Interviewer: The target is a DUF2059 domain-containing protein.

Target sequence: MTQTLNAILLDPTRRPAVVTDLQTLVDQEVSDSGGVSGAVIKTGYATVKKVKPGIVTSAVDKMLPDFATALEPFYADYRASAGTDFGAYLSARPAEAANALLGVSDSRANGSSSEAIKKVYAKLRPQGQKNVEEALPRLGRLIDQHAKG

Starting minibinder sequence: SNFGKFILAMLIMELRKEVSEENTDEKKARNEIADGLAEVLLIMVDEGVEANAPLLMKTLKKAQKFYKKINQ

The two are predicted to dock like this:
């Protein structure tokens, strides 16, 4: 029986490194925000991190089981194929993969008691899907690296 | 569209999530900061970034007060 994505990513010896790598990806995506809009985003990001130190690490760690569950069908099919690049596999079906991952954030937004948060999430969700689609090669490489190590 | 906006929205949602040890005043301050940042993002998406500066500064001042309170 091939190892599941859950078993790979949530293994106690690998999980801290997986969380750190995902946090680095998040930091890089924020850092890549440009222009005046990017300056506001970077300031907001810094503010959130200042108000609740460790929030990015904590958020990633809390969501990781749900992300692994969302991608498990994709990983199982990938392992049954002759493929050697999970990022390419996900990128061949980008809307399906991205929407599976966004199901996690959809649930988090749906549970919020703040109408402002629900409203801004709904407006950003289509753009978020496109952004996740574009990140699939990096996510797949991250997963392959941890699956081999 | 900019992935940073989406990431910030997700972190704002996580900022609003309660840790059980937080007192009511700290929870209220943190939620006000989270809601202020959500409004900044909403205005940015709807109207443009220049409309955000006063609200962002107000939100940063609330964050500073929150820090001073929790670091006493």
């Amino acid at each position: 029986m091939t190892q599941t994505l859950n078993a790979i990513l949530l293994d106690p010896t690998r999980r801290p490194a997986v969380v750190t790598d995902l946090q680095t990806l998040v930091d890089q995506e924020v850092s890549d925000s440009g222009g005046v809009s990017g300056a506001v985003i970077k300031t907001g990001y810094a503010t959130v991190k200042k108000v609740k130190p460790g929030i990015v690490t904590s958020a990633v760690d809390k969501m990781l089981p749900d992300f692994a569950t969302a991608l498990e069908p994709f990983y199982a099919d990938y392992r049954a194929s002759a493929g050697t690049d999970f990022g390419a596999y996900l990128s061949a079906r980008p809307a399906e993969a991205a929407n599976a991952l966004l199901g996690v954030s959809d649930s988090r937004a749906n549970g919020s008691s703040s109408e402002a948060i629900k409203k801004v999430y709904a407006k950003l969700r289509p753009q978020g899907q496109k952004n996740v689609e574009e990140a699939l090669p990096r996510l797949g490489r991250l997963i392959d690296q941890h699956a081999k190590g | 569209s900019n992935f940073g906006k989406f990431i910030l929205a997700m972190l704002i949602m996580e900022l609003r999530k309660e840790v059980s040890e937080e007192n009511t005043d700290e929870k209220k301050a943190r939620n006000e900061i989270a809601d202020g940042l959500a409004e900044v993002l909403l205005i940015m998406v709807d109207e443009g970034v220049e409309a955000n500066a006063p609200l962002l500064m107000k939100t940063l001042k609330k964050a500073q007060k929150f820090y001073k309170k929790i670091n006493q």

Designer: All structures and binding outcomes here are computed predictions, not measurements.

Interviewer: Would E14G with E39K leave the binder binding any differently from the starting design, our initial reference?

Designer: Yes, more weakly, by prediction. In the binder's first helix, E14 lies against target I55 and A59 and forms a salt bridge with R108. Glycine only grazes I55. Binder position 39 hardly meets the target before or after, so the loss at 14 is the likelier cause.

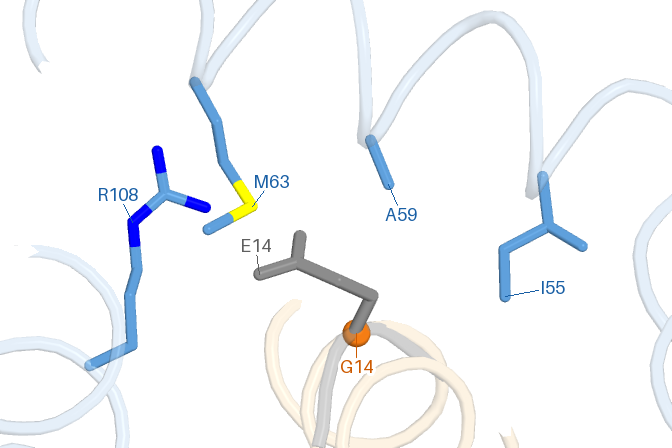
E14G near target I55, A59, M63 and R108, with the old side chain gray, the new one orange and target residues blue. Each close-up shows one of several predicted models, with close polar atoms joined by dashes; a bond that most other predictions lack is treated as absent in the text.

Interviewer: Are K5Q, M10A and A53L together favourable or unfavourable for binding?

Designer: Neither; the prediction is neutral, and the reference stays. Binder Q5 keeps lysine's contacts with target I41 and L124, while A10 loses methionine's with M63 and S105. New contacts may compensate: binder L53 reaches target V36, and binder Q64 hydrogen-bonds to target T47.

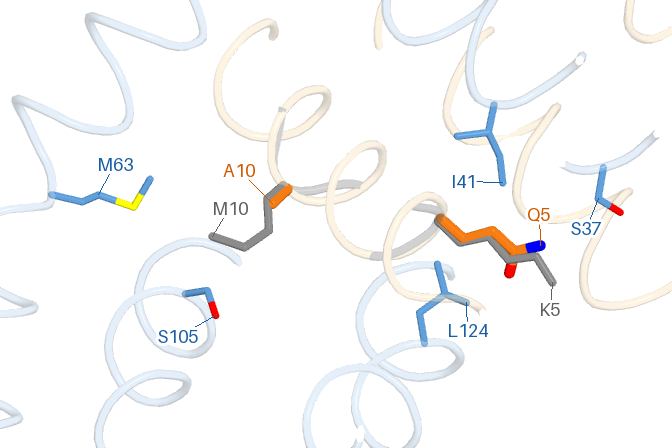
K5Q and M10A with target I41, M63, S105 and L124.

Interviewer: What about L15H, R30P, E39Q and Y67F? Worth it?

Designer: Probably not; binding is predicted to fall sharply. Binder L15 nestles against target V51, K52 and I55, whereas histidine retains only V51. Binder F67 lacks the hydroxyl that bonded to the backbone of target K50, and proline may distort the binder's second helix. Any of these could contribute.

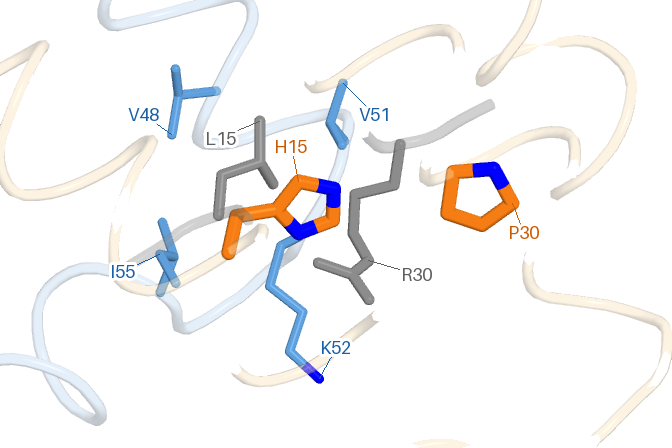
L15H and R30P with target V48, V51, K52 and I55.

Interviewer: Would a variant with E14L, L37V, M44I and L60A bind less well than the reference?

Designer: Yes, far less well in the model. Binder L14 keeps target A59 but cannot pair with R108's charge. Binder I44 loses target S37, A60 loses most of leucine's contact with T43 and T47, and position 37 remains marginal. The missing salt bridge and thinner packing may both matter.

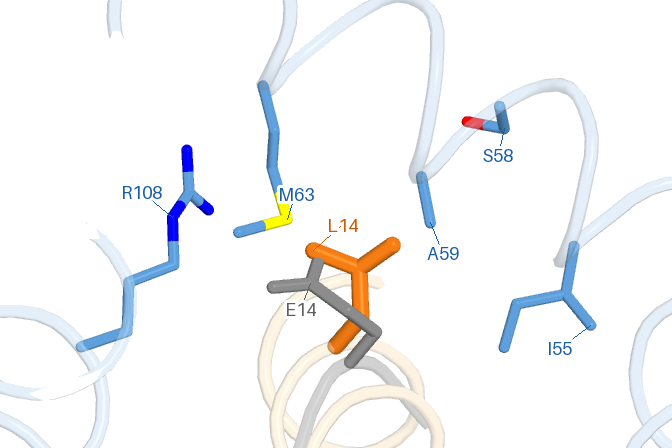
E14L with target I55, A59 and R108.

Interviewer: Would I12L, M13V and L42E make any difference to binding?

Designer: Yes, it is predicted to strengthen, and this becomes the reference. Binder L12 still meets target I117, while V13 trades target Y121 for R108. On the binder's second helix, E42 keeps leucine's contacts and adds salt bridges to target K119 and K123. An acid suits those lysines, but this trial isolates no substitution.

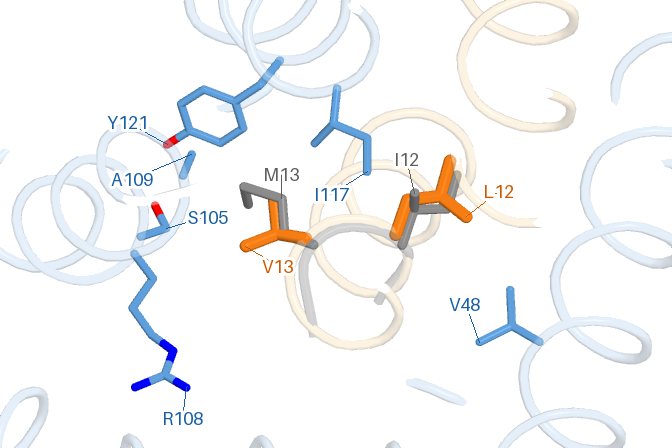
M13V and I12L with target R108, A109, I117 and Y121.

Interviewer: Is K5Q with the reversal E42L favourable or unfavourable?

Designer: Neither; computed binding is about level, so the reference stays. Binder Q5 and L42 keep the same target neighbours, but the bridges from position 42 vanish. Either they contribute little, or a new bridge from binder E18 to target K52 offsets their loss.

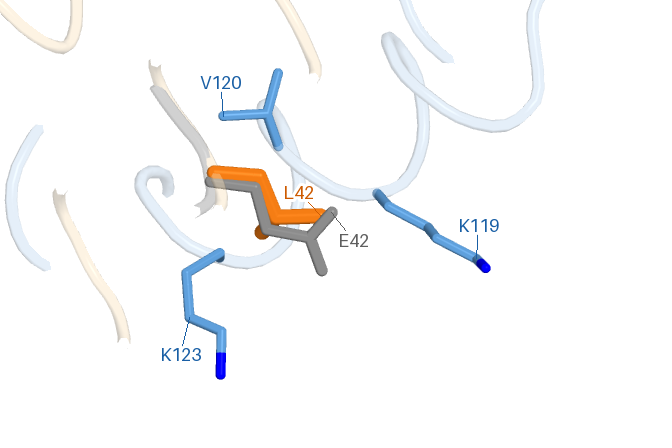
E42L with target K119, V120 and K123.

Interviewer: Is F6L with R16K worth making?

Designer: Not for binding; no real change is expected, and neither is kept. Binder F6 sits among target L102, Y121, L124 and G128, and leucine retains only Y121. Binder K16 preserves arginine's contacts with target S114 and I117. Despite its broad contact, the ring at 6 appears replaceable by a smaller hydrophobic group.

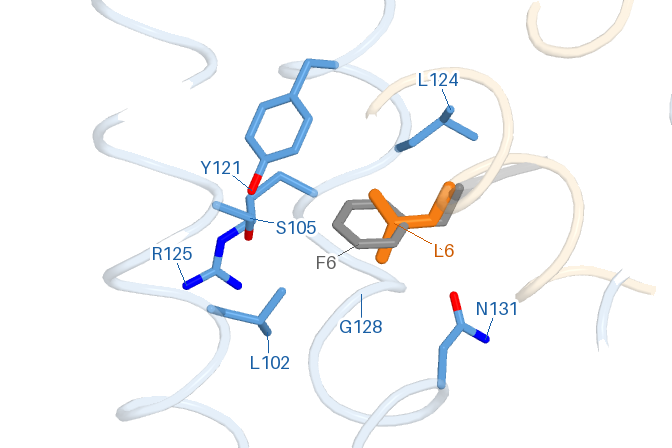
F6L with target L102, Y121, L124 and G128.

Interviewer: Would L15W, R16L and M44Y bind less well than the reference?

Designer: Yes, the predicted loss is large. Binder W15 keeps leucine's neighbours, but L16 loses target S114, and Y44 leaves the patch of target S37, V40 and I41 that methionine covered. The binder also shifts, taking its F6 off target Y121 and L124. The bulky rings may not fit the original arrangement.

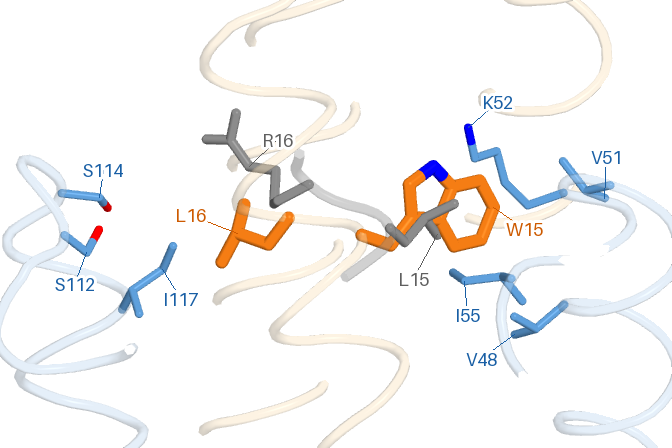
L15W and R16L with target V48, V51, K52, I55, S114 and I117.

Interviewer: Would K5Q, M10A, Y67A and K68D bind any differently?

Designer: Yes, more strongly in the prediction, and all four enter the reference. In the binder's third helix, K68 had no lasting target contact; D68 forms a salt bridge with target K50, which binder A67 still touches. Binder Q5 adds hydrogen bonds to target S37 and Q127, while A10 gives up most of methionine's packing. K5Q and M10A appeared in an earlier neutral trial, which hints at positions 67 and 68, though the background differs.

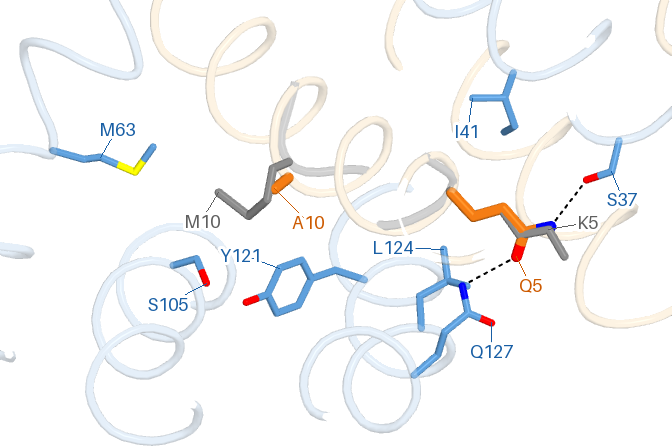
K5Q and M10A with target S37, M63, S105, Y121 and Q127.

Interviewer: Tell me whether L37R, L60M, A63S and D68Y are favourable or unfavourable.

Designer: Strongly unfavourable, as modelled. Binder Y68 loses the salt bridge to target K50, while M60 and S63 keep similar contacts. Binder R37 gains a hydrogen bond to target T47, but a charge in place of leucine may be costly there. The effects cannot be separated.

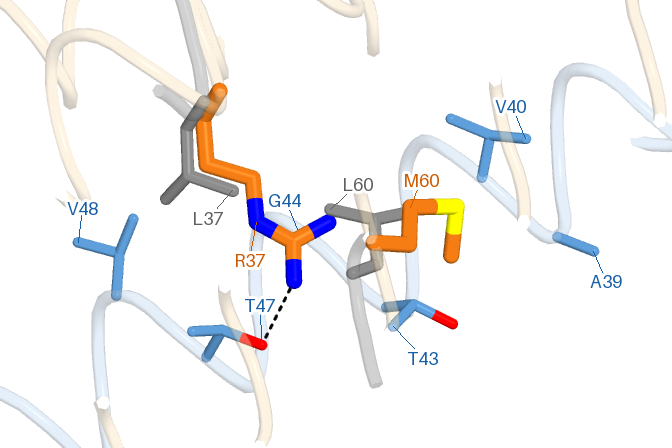
L60M and L37R with target V40, T43 and T47.

Interviewer: How about N2L with E22F? Worthwhile?

Designer: Probably not; a steep drop in binding is predicted. Both lie in binder loops. L2 leaves target Q127, and its backbone hydrogen bond moves to N131. F22 exchanges a salt bridge with target K52 for contact with V51. These positions may need polar side chains to match their polar partners.

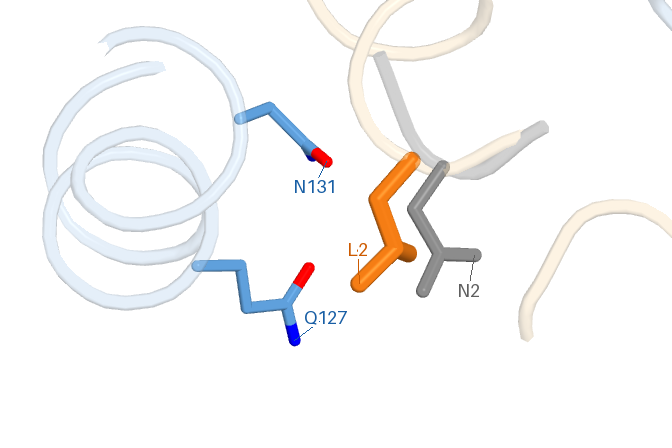
N2L with target Q127 and N131.

Interviewer: Would the L11K and L12F variant bind less well?

Designer: Yes, that is the prediction. Binder L11 fills a hydrophobic patch of target Y45, V48, I55 and V56, which lysine abandons for a hydrogen bond to Q23. Binder F12 keeps target I117 and adds V48, so the lysine seems the likelier problem.

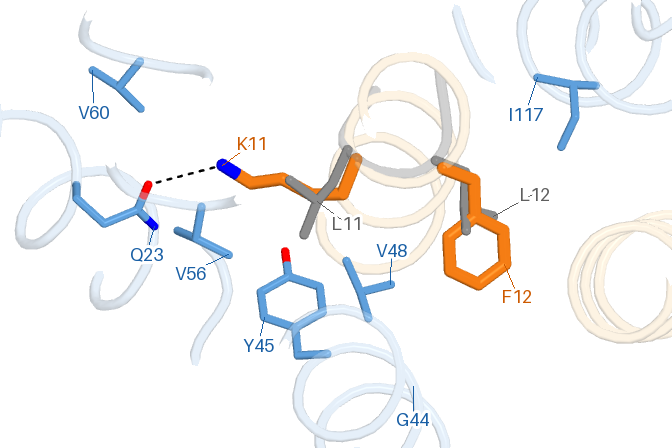
L11K and L12F with target Q23, Y45, V48, V56 and I117.

Interviewer: Would F3D and E14D change binding relative to the reference?

Designer: No, essentially no change is predicted, and the reference stays. Binder D14 is shorter but keeps the salt bridge to target R108, suggesting that charge matters more than length. Binder D3 hydrogen-bonds to target N131, yet loses the ring's packing and sits near the acidic E29 and E134. The contacts don't explain why that is tolerated.

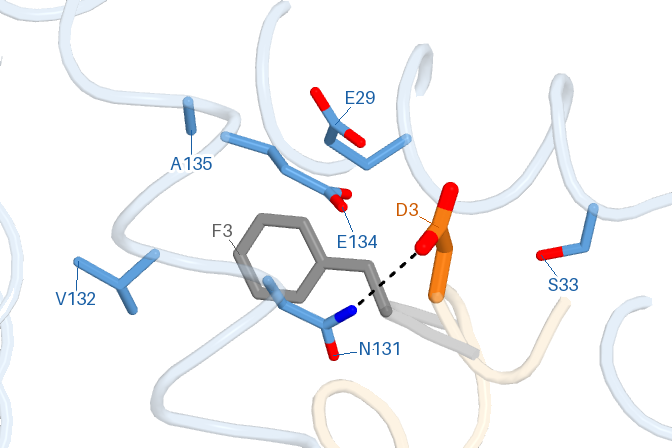
F3D with target E29, N131, V132 and E134.

Interviewer: F6Y, E14Y and A34K: favourable or unfavourable?

Designer: Unfavourable, by a wide computed margin. Binder Y14 hydrogen-bonds to target K62 but loses the R108 bridge. Binder Y6 loses target L102, Y121 and R125, perhaps because its hydroxyl fits poorly, and binder K34 finds no stable partner. Again, removing the acid at 14 accompanies a decline.

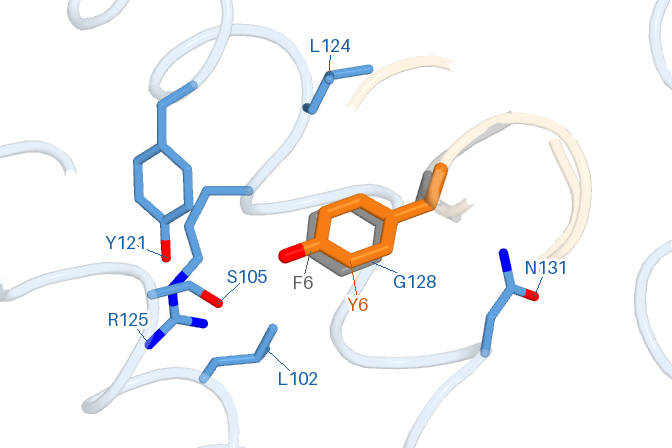
F6Y with target L102, Y121, L124, R125 and G128.

Interviewer: Are R30K and A63L worth it?

Designer: Probably, yes. A gain in binding is predicted, and both join the reference. Binder K30 stays against target V51 but loses arginine's hydrogen bond to its backbone. Binder L63, like alanine, only brushes target T47. These contacts don't explain the gain; leucine might improve the binder's internal packing, but that is conjecture.

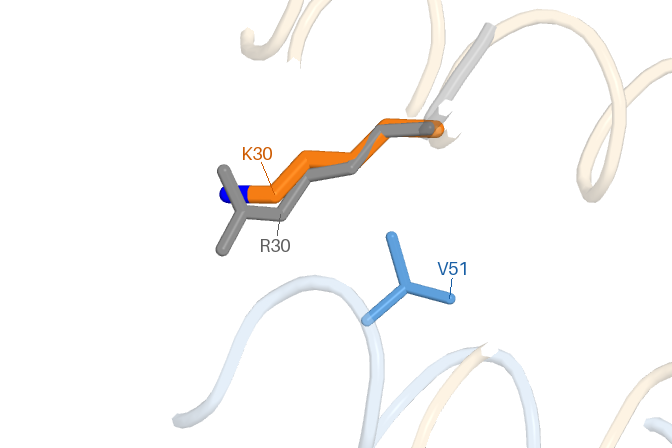
R30K with target V51.

Interviewer: Would F3W, A10S, L12F and L15Y bind less well than the reference?

Designer: Yes, weaker binding is expected. Binder W3 adds a hydrogen bond to target E29, and S10 stays marginal. However, binder F12 trades target I117 for V48, which binder Y15 no longer reaches, and binder L11 loses target I55. Larger rings may disturb the fit of the first helix.

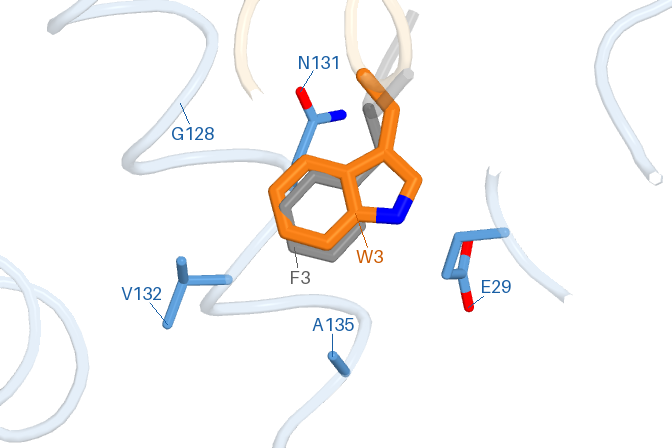
F3W with target E29, N131 and V132.

Interviewer: Which design comes out best overall?

Designer: The one carrying K5Q, M10A, I12L, M13V, R30K, L42E, A63L, Y67A and K68D. It is predicted to bind far better than the start, with a confidently modelled interface.

Final sequence: SNFGQFILAALLVELRKEVSEENTDEKKAKNEIADGLAEVLEIMVDEGVEANAPLLMKTLKKLQKFADKINQ

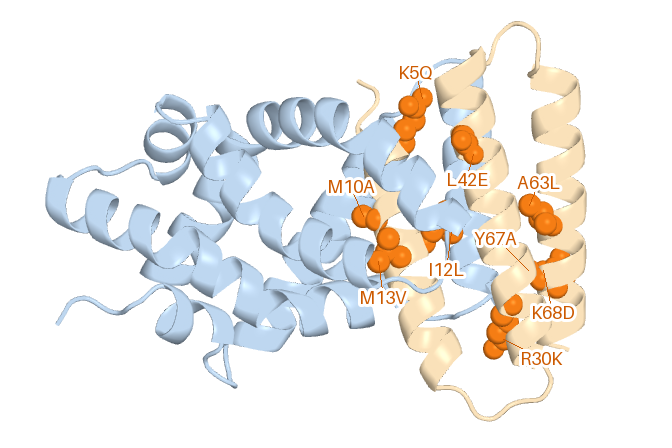
The final complex, with the target pale blue, the binder pale orange and side chains that differ from the start as orange spheres.

Interviewer: What does this target want from a binder?

Designer: The predictions favour a hydrophobic face on the first helix: binder F6 against target L102, Y121 and L124, I7 against V26 and V30, L11 and L15 around V48, and L12 and V13 against I117. Binder M44 covers target V40 and I41 from the second helix. Position 6 appears to accept leucine, and position 10 can be small.

They also favour acids facing the target's basic residues. The best support is for glutamate or aspartate at binder 14, opposite target R108. Binder D68 with target K50 and binder E22 with target K52 are suggestive, while the bridges from binder E42 look dispensable.

Since substitutions always come in groups, each warning is an inference. Still, the predictions argue against removing the acid at binder 14, putting a positive charge at 11 or 37, proline at 30, or aromatic rings at 12, 15, 22, 44 and 68.